A tyrosine sits on a loop of the target, and the starting minibinder gathers side chains from several of its strands around it. The target is a universal stress protein from Roseibium, or possibly one domain of it.

Target sequence: MITKILVALDIADEASSEHLLKTASDLSKLHSAELHALMVVPTYRMPLVGSYFEPKDEEAMLRRAKEAFLSFLQDKAPEEQQVKGHIAHGTIYDEINRVAESLGCQLIVLGAHRPELSDYLLGPNAARVVRHARQSVYVVRDDTE

Starting binder, 94 residues: GGVEVLVDALIIDGQVLIVIYVMRDDDDDGDLEEIERVFREFVEALKRFRRRYPDVKIGPAPPAPDGERAIIILSPKKYLEELRREIERVRRRR

Predicted structure:
Amino acid sequence: MITKILVALDIADEASSEHLLKTASDLSKLHSAELHALMVVPTYRMPLVGSYFEPKDEEAMLRRAKEAFLSFLQDKAPEEQQVKGHIAHGTIYDEINRVAESLGCQLIVLGAHRPELSDYLLGPNAARVVRHARQSVYVVRDDTE
Amino acid sequence: GGVEVLVDALIIDGQVLIVIYVMRDDDDDGDLEEIERVFREFVEALKRFRRRYPDVKIGPAPPAPDGERAIIILSPKKYLEELRREIERVRRRR
Repeated sequence: MITKILVALDIADEASSEHLLKTASDLSKLHSAELHALMVVPTYRMPLVGSYFEPKDEEAMLRRAKEAFLSFLQDKAPEEQQVKGHIAHGTIYDEINRVAESLGCQLIVLGAHRPELSDYLLGPNAARVVRHARQSVYVVRDDTE
Repeated sequence: GGVEVLVDALIIDGQVLIVIYVMRDDDDDGDLEEIERVFREFVEALKRFRRRYPDVKIGPAPPAPDGERAIIILSPKKYLEELRREIERVRRRR
């Protein structure tokens, strides 16, 4: 039975994320399931060496990402829907699968691509989640087709 | 081949965080020399990019135990299209 649903969000595209969250909310209501929202900050957890990149820059980005994500959920989640927010960092597809497993979700909801970036850069994450997930995966395509 | 390139990105507050992973294919034992060569091609291309746009930050990571390499980029969003083209240009040489 579906009792927990994880929706993976990218809040840089608010319209796509609102659509995705609404789809996940509808599925949550249909199954009477908890709705969990996840945003993954893409990071690499090893010490960084390079010209000008410092650990404090990554920390600031994580803090800003968390703040933006929580604000998005407050503004866009349906009022009657309790949404539990989660931030993770790492490789996006891997963290989606890890968090879904850790929370005991049966369903993962995610988008097929991110409109602000080319399919070249980000298209593989949905495919990798589907390939590696133990859970059912619901892939939402653009409804403006 | 036997080398795969994965690109993760997040855009927050006018900035884009990108991580480029260079890793072996799922079922390949991998060619660590090829991973290192592809990784260095990205590093050199991104260093040239940063010389044109000095407010871009680039952090090549040391090798992971399994030989995976990664490059972390923090850039103003306004350079995203040019940055994407640079990344694609390196990927296409393969």

That tyrosine is the target's Tyr44. Every structure and every change in binding described here comes from computer prediction, with nothing measured in the lab. Each candidate adds a few substitutions to the best design so far and is compared with it.

## Positions 8, 10 and 21

In the binder's first strand, Asp8 hydrogen-bonds to the target's Asn125 and Ile92 backbone, and Leu10 lies against its Val41 and Pro42. In the second strand, Tyr21 meets the target's Thr43, Tyr44 and Thr91. What happens to binding with D8E, L10Q and Y21H?

Predicted binding gets much weaker. No reliable bound structure emerges, so there are no new contacts to explain the loss.

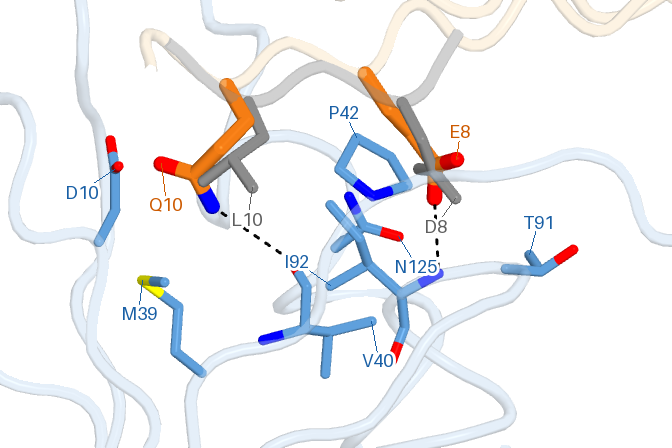
D8E and L10Q near the target's Pro42, Ile92 and Asn125, with old side chains gray, new ones orange and target residues blue. These views use one predicted model apiece and draw its polar contacts as dashes; the text counts only contacts that most of the models share.

## Positions 12 and 60

Binder Ile12 rests on the target's Ile11, Met61, Arg64 and Ala65, while Pro60, in the third strand, has no consistent partner. Would I12V and P60L make the binder better?

Probably not; the prediction looks about the same. Valine loses the target's Ile11, while Leu60 gains a backbone hydrogen bond with its Val49. The two effects may cancel, and the starting design stays.

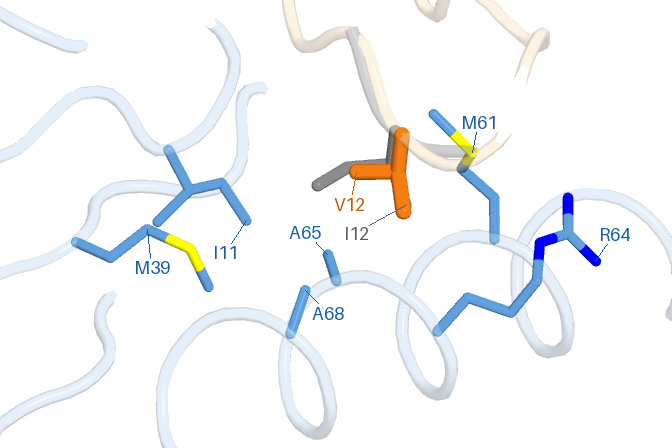
I12V beside the target's Ile11, Met61, Arg64 and Ala65.

## Positions 9, 10 and 19

Binder Ala9 touches the target's Leu117 and makes a backbone hydrogen bond to its Arg114. Leu10 and Val19 flank the target's Pro42. Would the A9F, L10V and V19I variant be a stronger or a weaker candidate?

Weaker, the prediction suggests. Ile19 reaches the target's Tyr44, but Val10 lets go of Val41, and Phe9 only grazes the surface. Those losses probably outweigh the gain.

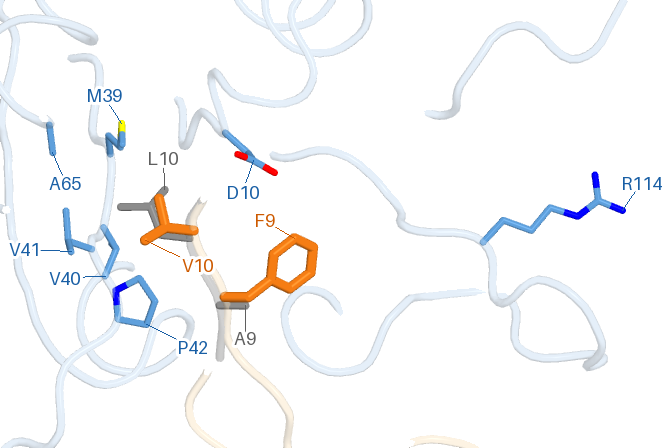
A9F and L10V near the target's Val41, Pro42 and Arg114.

## Positions 8 and 17

Binder Asp8 sits against the target's Pro42 and Ile92, and Leu17, in the second strand, bridges its Pro42 and Met61. Do D8W and L17D weaken or strengthen the grip?

They weaken the modelled grip. Trp8 hydrogen-bonds to the target's Asp10 and Asp17 pairs with its Arg64, but the binder shifts and Glu4 loses its salt bridge to the target's Arg128. Tryptophan may be too bulky here.

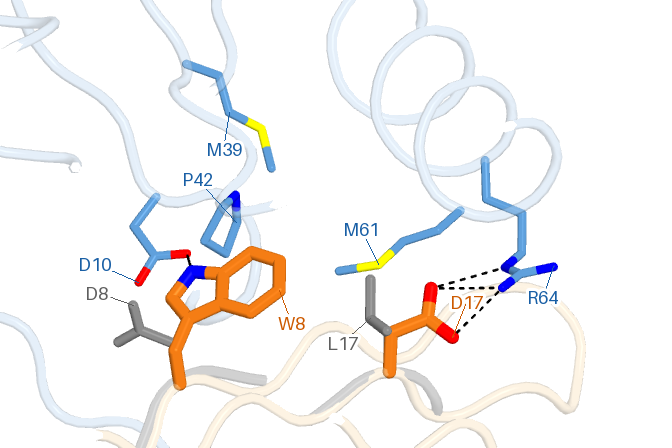
D8W and L17D near the target's Asp10, Pro42, Met61 and Arg64, with the old binder laid onto the new pose.

## Positions 1, 6 and 15

Binder Gly1 has no regular contact, Leu6 in the first strand leans on the target's Tyr93 and Arg128, and Gln15 skims its Met61 and Arg64. What happens with G1S, L6Y and Q15E?

Predicted binding improves, and all three are carried forward. Tyr6 keeps leucine's partners, extends to the target's Gly123 and Pro124, and hydrogen-bonds to Asn125. Glu15 forms a salt bridge with the target's Arg64, while Ser1 stays free. A broad ring with a polar tip seems to suit position 6, though Glu15 may share the credit.

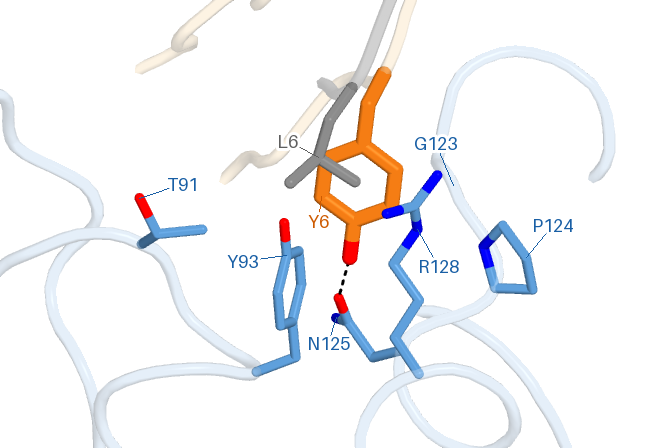
L6Y among the target's Tyr93, Gly123, Pro124, Asn125 and Arg128.

## Positions 23, 60 and 75

Binder Met23, in the second strand, brushes the target's Tyr93 and Arg128, while Pro60 and Ser75 make no lasting contact. Would M23R, P60L and S75A make the binder better?

Probably, yes: the prediction improves, and this becomes the best design so far. Arg23 hydrogen-bonds to the target's Tyr93, despite the like charge of Arg128 nearby. Ala75 stays free.

Leu60 again bonds to the target's Val49 backbone, and binder Ile58 now pairs with the backbone of its Tyr52 and Phe53. Proline lacks an amide hydrogen, so replacing it may free this strand to pair. Still, P60L brought no net gain alongside I12V, so it cannot take sole credit.

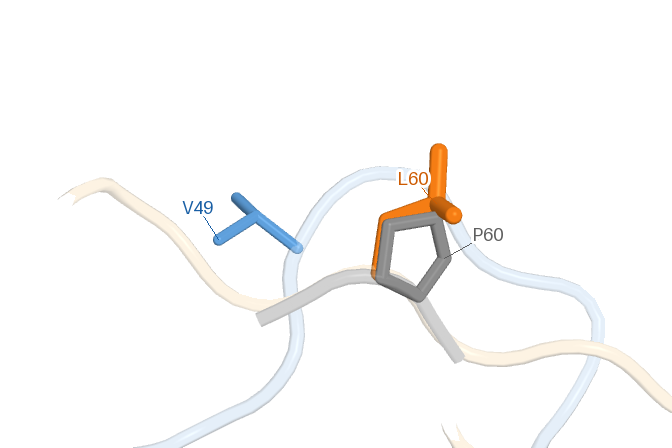
P60L beside the target's Val49.

## Positions 8 and 64

Binder Asp8 still bonds to the target's Ile92 backbone, and Ala64, in a loop, skims its Tyr44 and Met46. Would the D8Y and A64G variant bind more strongly or more weakly?

Far more weakly, by prediction. Tyr8 reaches the target's Asp119, Tyr120 and Asn125, but the binder moves, and Tyr6 loses the target's Tyr93, Gly123 and Asn125. Gly64 hardly touches anything. As with tryptophan, a large ring at position 8 seems to displace its neighbours.

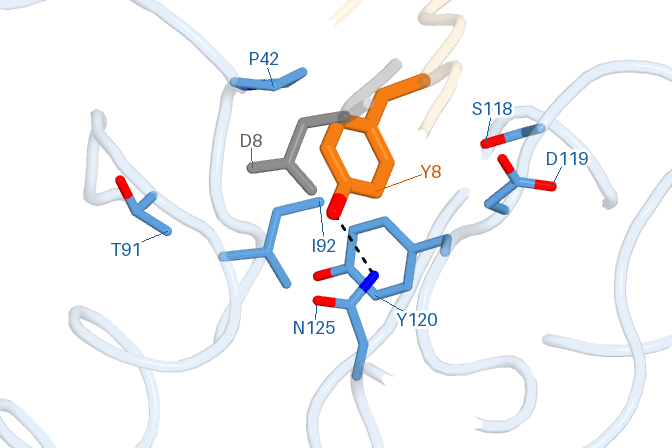
D8Y near the target's Pro42, Ile92, Asp119, Tyr120 and Asn125.

## Positions 15, 21 and 23

Along the binder's second strand, Glu15 pairs with the target's Arg64, Tyr21 holds its Tyr44 and Thr91, and Arg23 bonds to its Tyr93. Do E15R, Y21V and R23Y loosen or tighten the grip?

They loosen the predicted grip. Arg15 faces a like charge in the target's Arg64, Val21 cannot reach Thr91, and Tyr23 finds no stable partner. Each could contribute.

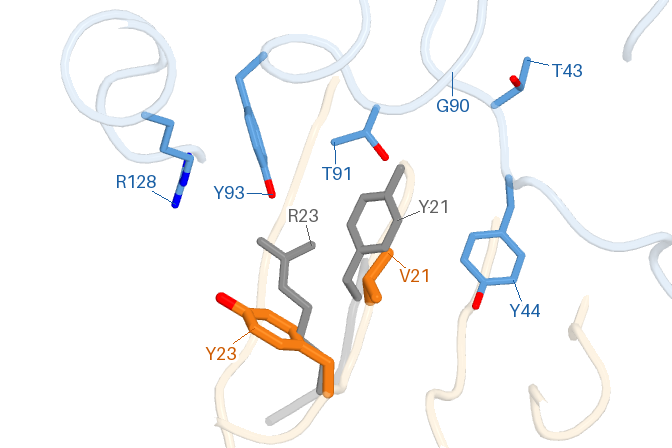
Y21V and R23Y near the target's Tyr44, Thr91, Tyr93 and Arg128.

## Positions 15 and 26

Binder Glu15 has its salt bridge with the target's Arg64, and Asp26, in a loop, has one with its Arg131. What happens if we go with E15M and D26E?

Computed binding improves, and both are kept. Met15 trades the salt bridge for nonpolar contact with the target's Met61. Glu26 reaches both Arg128 and Arg131 on the target and hydrogen-bonds to His132. Its extra carbon plausibly carries the charge further into this basic patch, though neither substitution is tested alone.

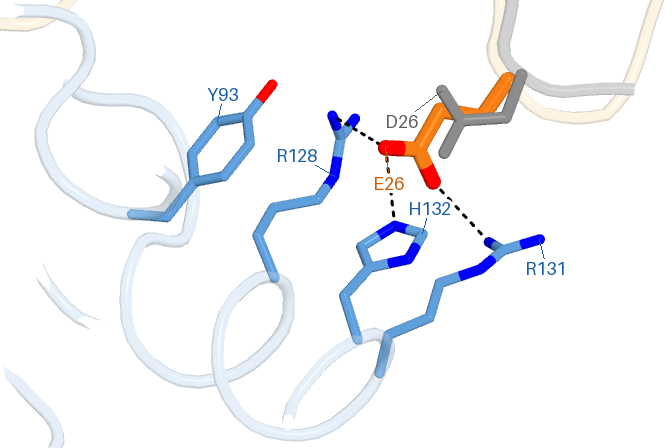
D26E facing the target's Arg128, Arg131 and His132.

## Positions 19, 50 and 62

Binder Val19 touches the target's Pro42 and Thr43, Arg50 in the first helix lies on its Tyr52, and Pro62 meets its Met46. Would V19A, R50E and P62E help?

Probably not; predicted binding looks essentially unchanged, and they are set aside. Ala19 gives up most of its contact, Glu50 still lies on the target's Tyr52, and Glu62 gains a backbone hydrogen bond with its Pro47. Gains and losses may balance.

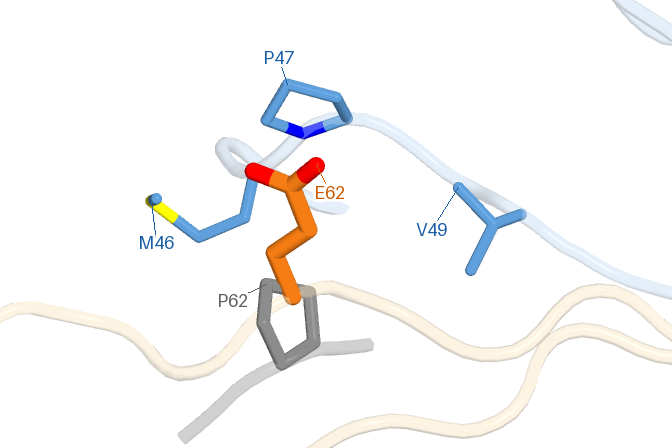
P62E beside the target's Met46, Pro47 and Val49.

## Positions 6, 26 and 27

Binder Tyr6 bonds to the target's Asn125, while Glu26 and Asp27 both pair with its Arg131. Would the Y6M, E26A and D27W variant be stronger or weaker?

Much weaker, the prediction says. Met6 keeps some packing but loses the hydrogen bonds, and Ala26 and Trp27 drop out of contact. Removing both acids probably costs the binder its hold on the basic patch.

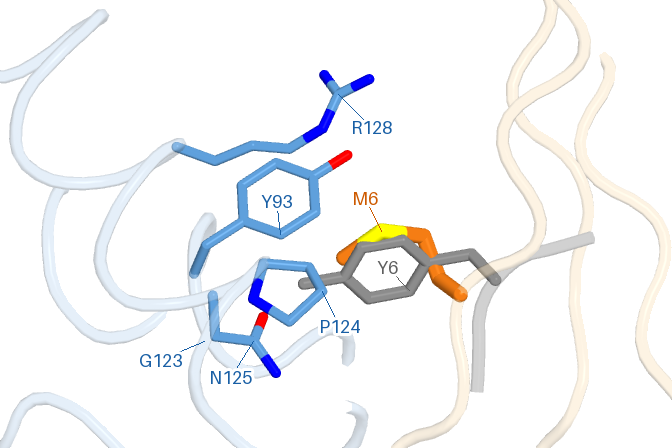
Y6M near the target's Tyr93, Pro124, Asn125 and Arg128.

## Positions 6, 10 and 57

Binder Tyr6 spans the target's Tyr93 and Pro124, and Leu10 covers its Val41 and Pro42. Lys57, in the third strand, lies along the target's Tyr52 and Phe53 and pairs with its Asp57. Do Y6V, L10K and K57M weaken or strengthen the grip?

They sharply weaken the modelled grip. Val6 keeps only the target's Tyr93, Lys10 only Pro42, and Met57 is left with glancing contact. All three lose partners, so the blame may be shared.

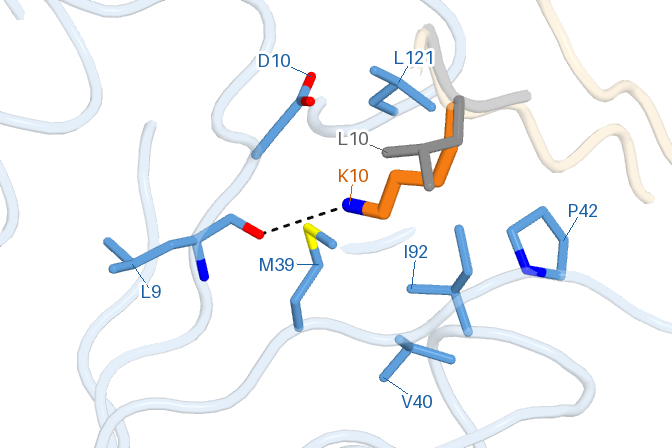
L10K near the target's Met39, Val40 and Pro42.

## Positions 4 and 57

Binder Glu4 forms a salt bridge with the target's Arg128, as Lys57 does with the target's Asp57. What happens with E4N and K57D?

Predicted binding falls steeply. Asn4 scarcely reaches the arginine, and the binder's new Asp57 has no dependable contact. Charge matching likely matters at one or both sites.

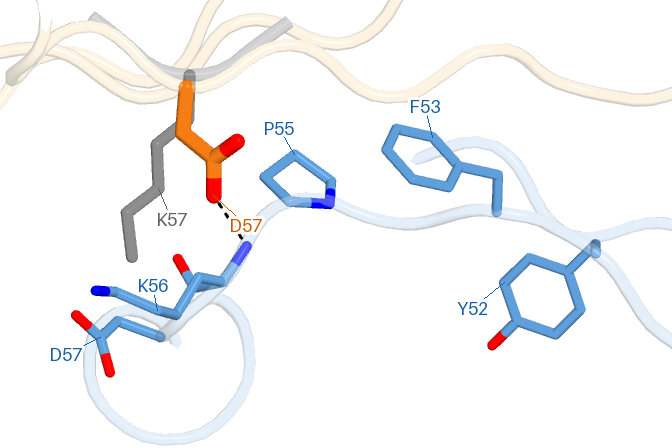
K57D near the target's Tyr52, Phe53 and Asp57.

## Positions 9 and 66

Binder Ala9 now only skims the target around Pro42 and Leu117, while Asp66, in a loop, pairs with its Arg45. Would A9V and D66G make the binder better?

Probably not; the prediction looks worse. Val9 adds no real packing and Gly66 loses the salt bridge. That loss is a plausible cause, though phenylalanine at position 9 also found little to hold.

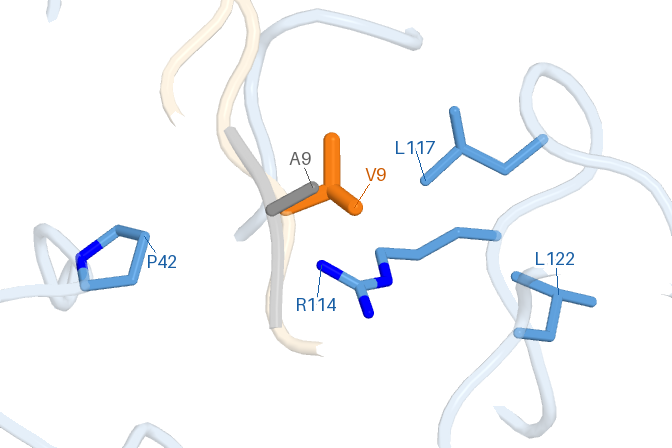
A9V near the target's Pro42, Arg114, Leu117 and Leu122.

## Positions 21 and 26

Binder Tyr21 lies against the target's Tyr44 and bonds to its Thr91, and Glu26 engages its Arg128, Arg131 and His132. Would the Y21R and E26D variant be a stronger or a weaker candidate?

A far weaker one, as modelled. Arg21 keeps tyrosine's partners and adds a bond to the target's Thr43 backbone, but Asp26 loses both salt bridges. This hints that the acid's length matters, although arginine may carry a cost the contacts don't show.

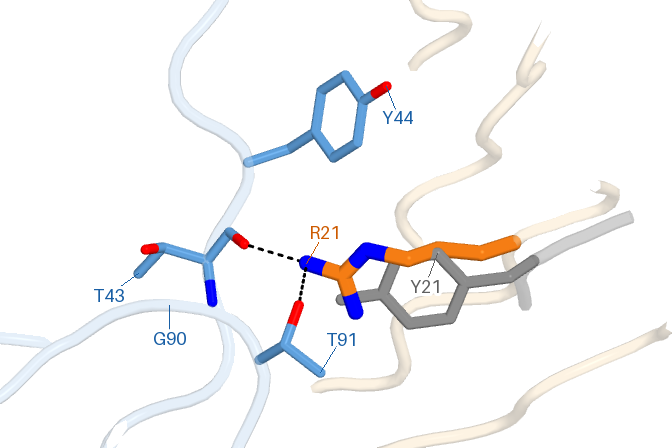
Y21R near the target's Thr43, Tyr44 and Thr91.

## Positions 6, 60 and 91

Binder Tyr6 bonds to the target's Asn125, Leu60 to its Val49 backbone, and Arg91, in the second helix, to the backbone of its Tyr120 and Leu121. Do Y6I, L60R and R91L loosen or tighten the grip?

They greatly loosen the predicted grip. Arg60 keeps its backbone bond, but Ile6 touches only the target's Thr91 and Arg128, and Leu91 merely rests on Tyr120. The lost hydrogen bonds are the likely cost.

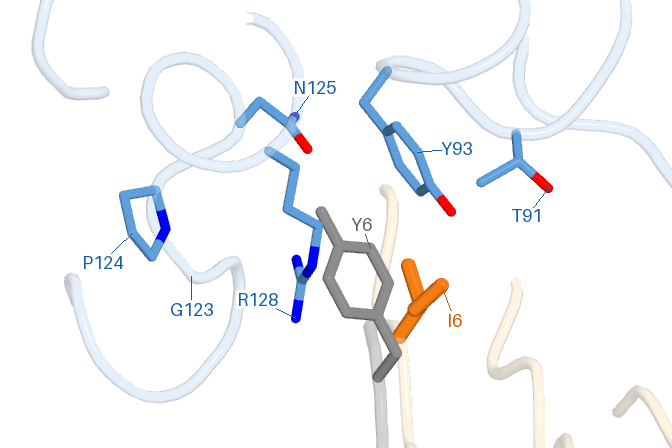
Y6I near the target's Thr91, Tyr93, Asn125 and Arg128.

## Positions 6, 26 and 60

Binder Tyr6 and Glu26 both contact the target's Arg128, and Leu60 pairs with its Val49. What happens with Y6R, E26Q and L60M?

Computed binding gets much weaker. Met60 preserves the backbone bond, but Arg6 puts a positive charge beside the target's Arg128, and Gln26 loses contact. Glutamine has glutamate's length, which suggests that position 26 needs the charge too.

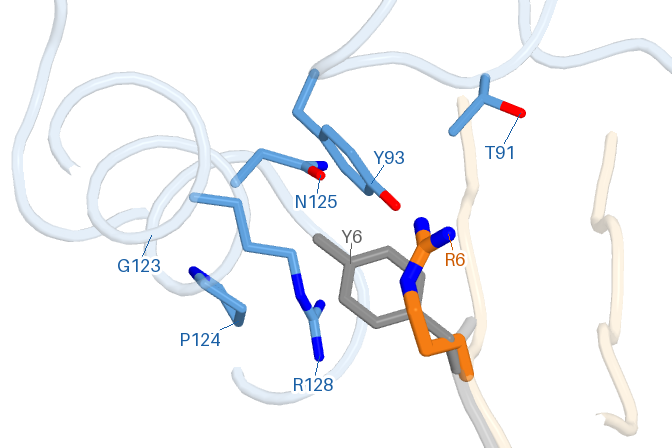
Y6R near the target's Tyr93, Asn125 and Arg128.

## Positions 21, 57 and 88

Binder Tyr21 bonds to the target's Thr91, Lys57 pairs with its Asp57, and Glu88, in the second helix, lies on its Tyr120. Would Y21F, K57L and E88S improve the binder?

Probably not; the prediction looks far worse. Phe21 and Leu57 keep their nonpolar packing but lose the hydrogen bond and the salt bridge, and Ser88 falls short of its partner. Shape alone seems insufficient.

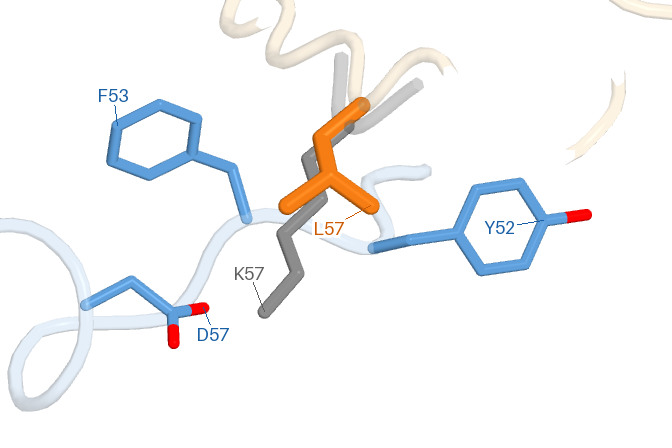
K57L beside the target's Tyr52, Phe53 and Asp57.

## Positions 6 and 8

Binder Tyr6 bonds to the target's Asn125, and Asp8 to its Ile92 backbone. Would the Y6L and D8N variant bind more strongly or more weakly?

Much more weakly, by prediction. Asn8 keeps the backbone bond and adds one to the target's Asn125, while Leu6 retreats to Tyr93 and Arg128. Losing tyrosine is the likelier cause, though aspartate's charge may also count.

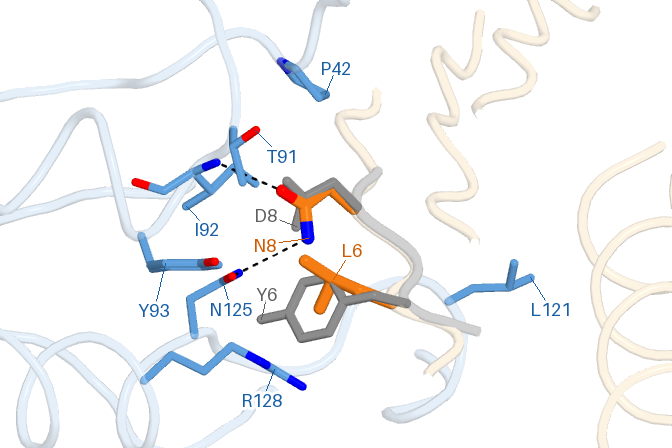
Y6L and D8N near the target's Ile92, Tyr93, Asn125 and Arg128.

## What this target wants

The best design overall is the candidate that added E15M and D26E. Relative to the start it carries G1S, L6Y, Q15M, M23R, D26E, P60L and S75A. Its predicted binding is far better, and its interface is modelled with confidence.

Final sequence: SGVEVYVDALIIDGMVLIVIYVRRDEDDDGDLEEIERVFREFVEALKRFRRRYPDVKIGLAPPAPDGERAIIILAPKKYLEELRREIERVRRRR

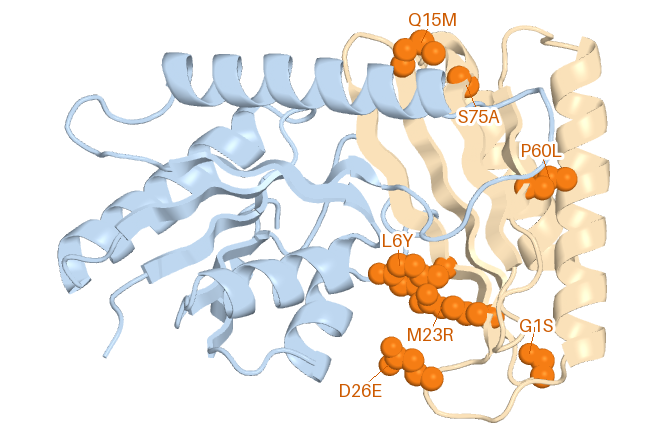
The final complex, with the target pale blue, the binder pale orange and side chains that differ from the start as orange spheres.

Because substitutions came in groups, these preferences are inferences. The predictions favor tyrosine at binder position 6, packing on the target's Tyr93 and Pro124 while bonding to Asn125. They also favor acids facing the target's Arg128 and Arg131: Glu4, Asp27 and especially Glu26, where both length and charge seem useful.

Around the target's Pro42 and Met61, the favored binder side chains are nonpolar, including Leu10, Met15 and Leu17. Binder Tyr21, Ala61, Ala70 and Ile72 surround the target's Tyr44. Polar partners complete the interface, with binder Tyr21 meeting the target's Thr91, Lys57 its Asp57, Asp66 its Arg45, and Arg91 the backbone at its Tyr120. Position 60 appears to need a backbone free to donate a hydrogen bond, which proline cannot do.

The predictions argue against large rings at binder position 8, where no replacement for aspartate comes out ahead, and against enlarging Ala9. They also discourage positive charge at positions 6 and 15, beside the target's arginines, and purely nonpolar replacements for Tyr6, Tyr21 and Lys57, which each pack and make a polar bond with the same side chain.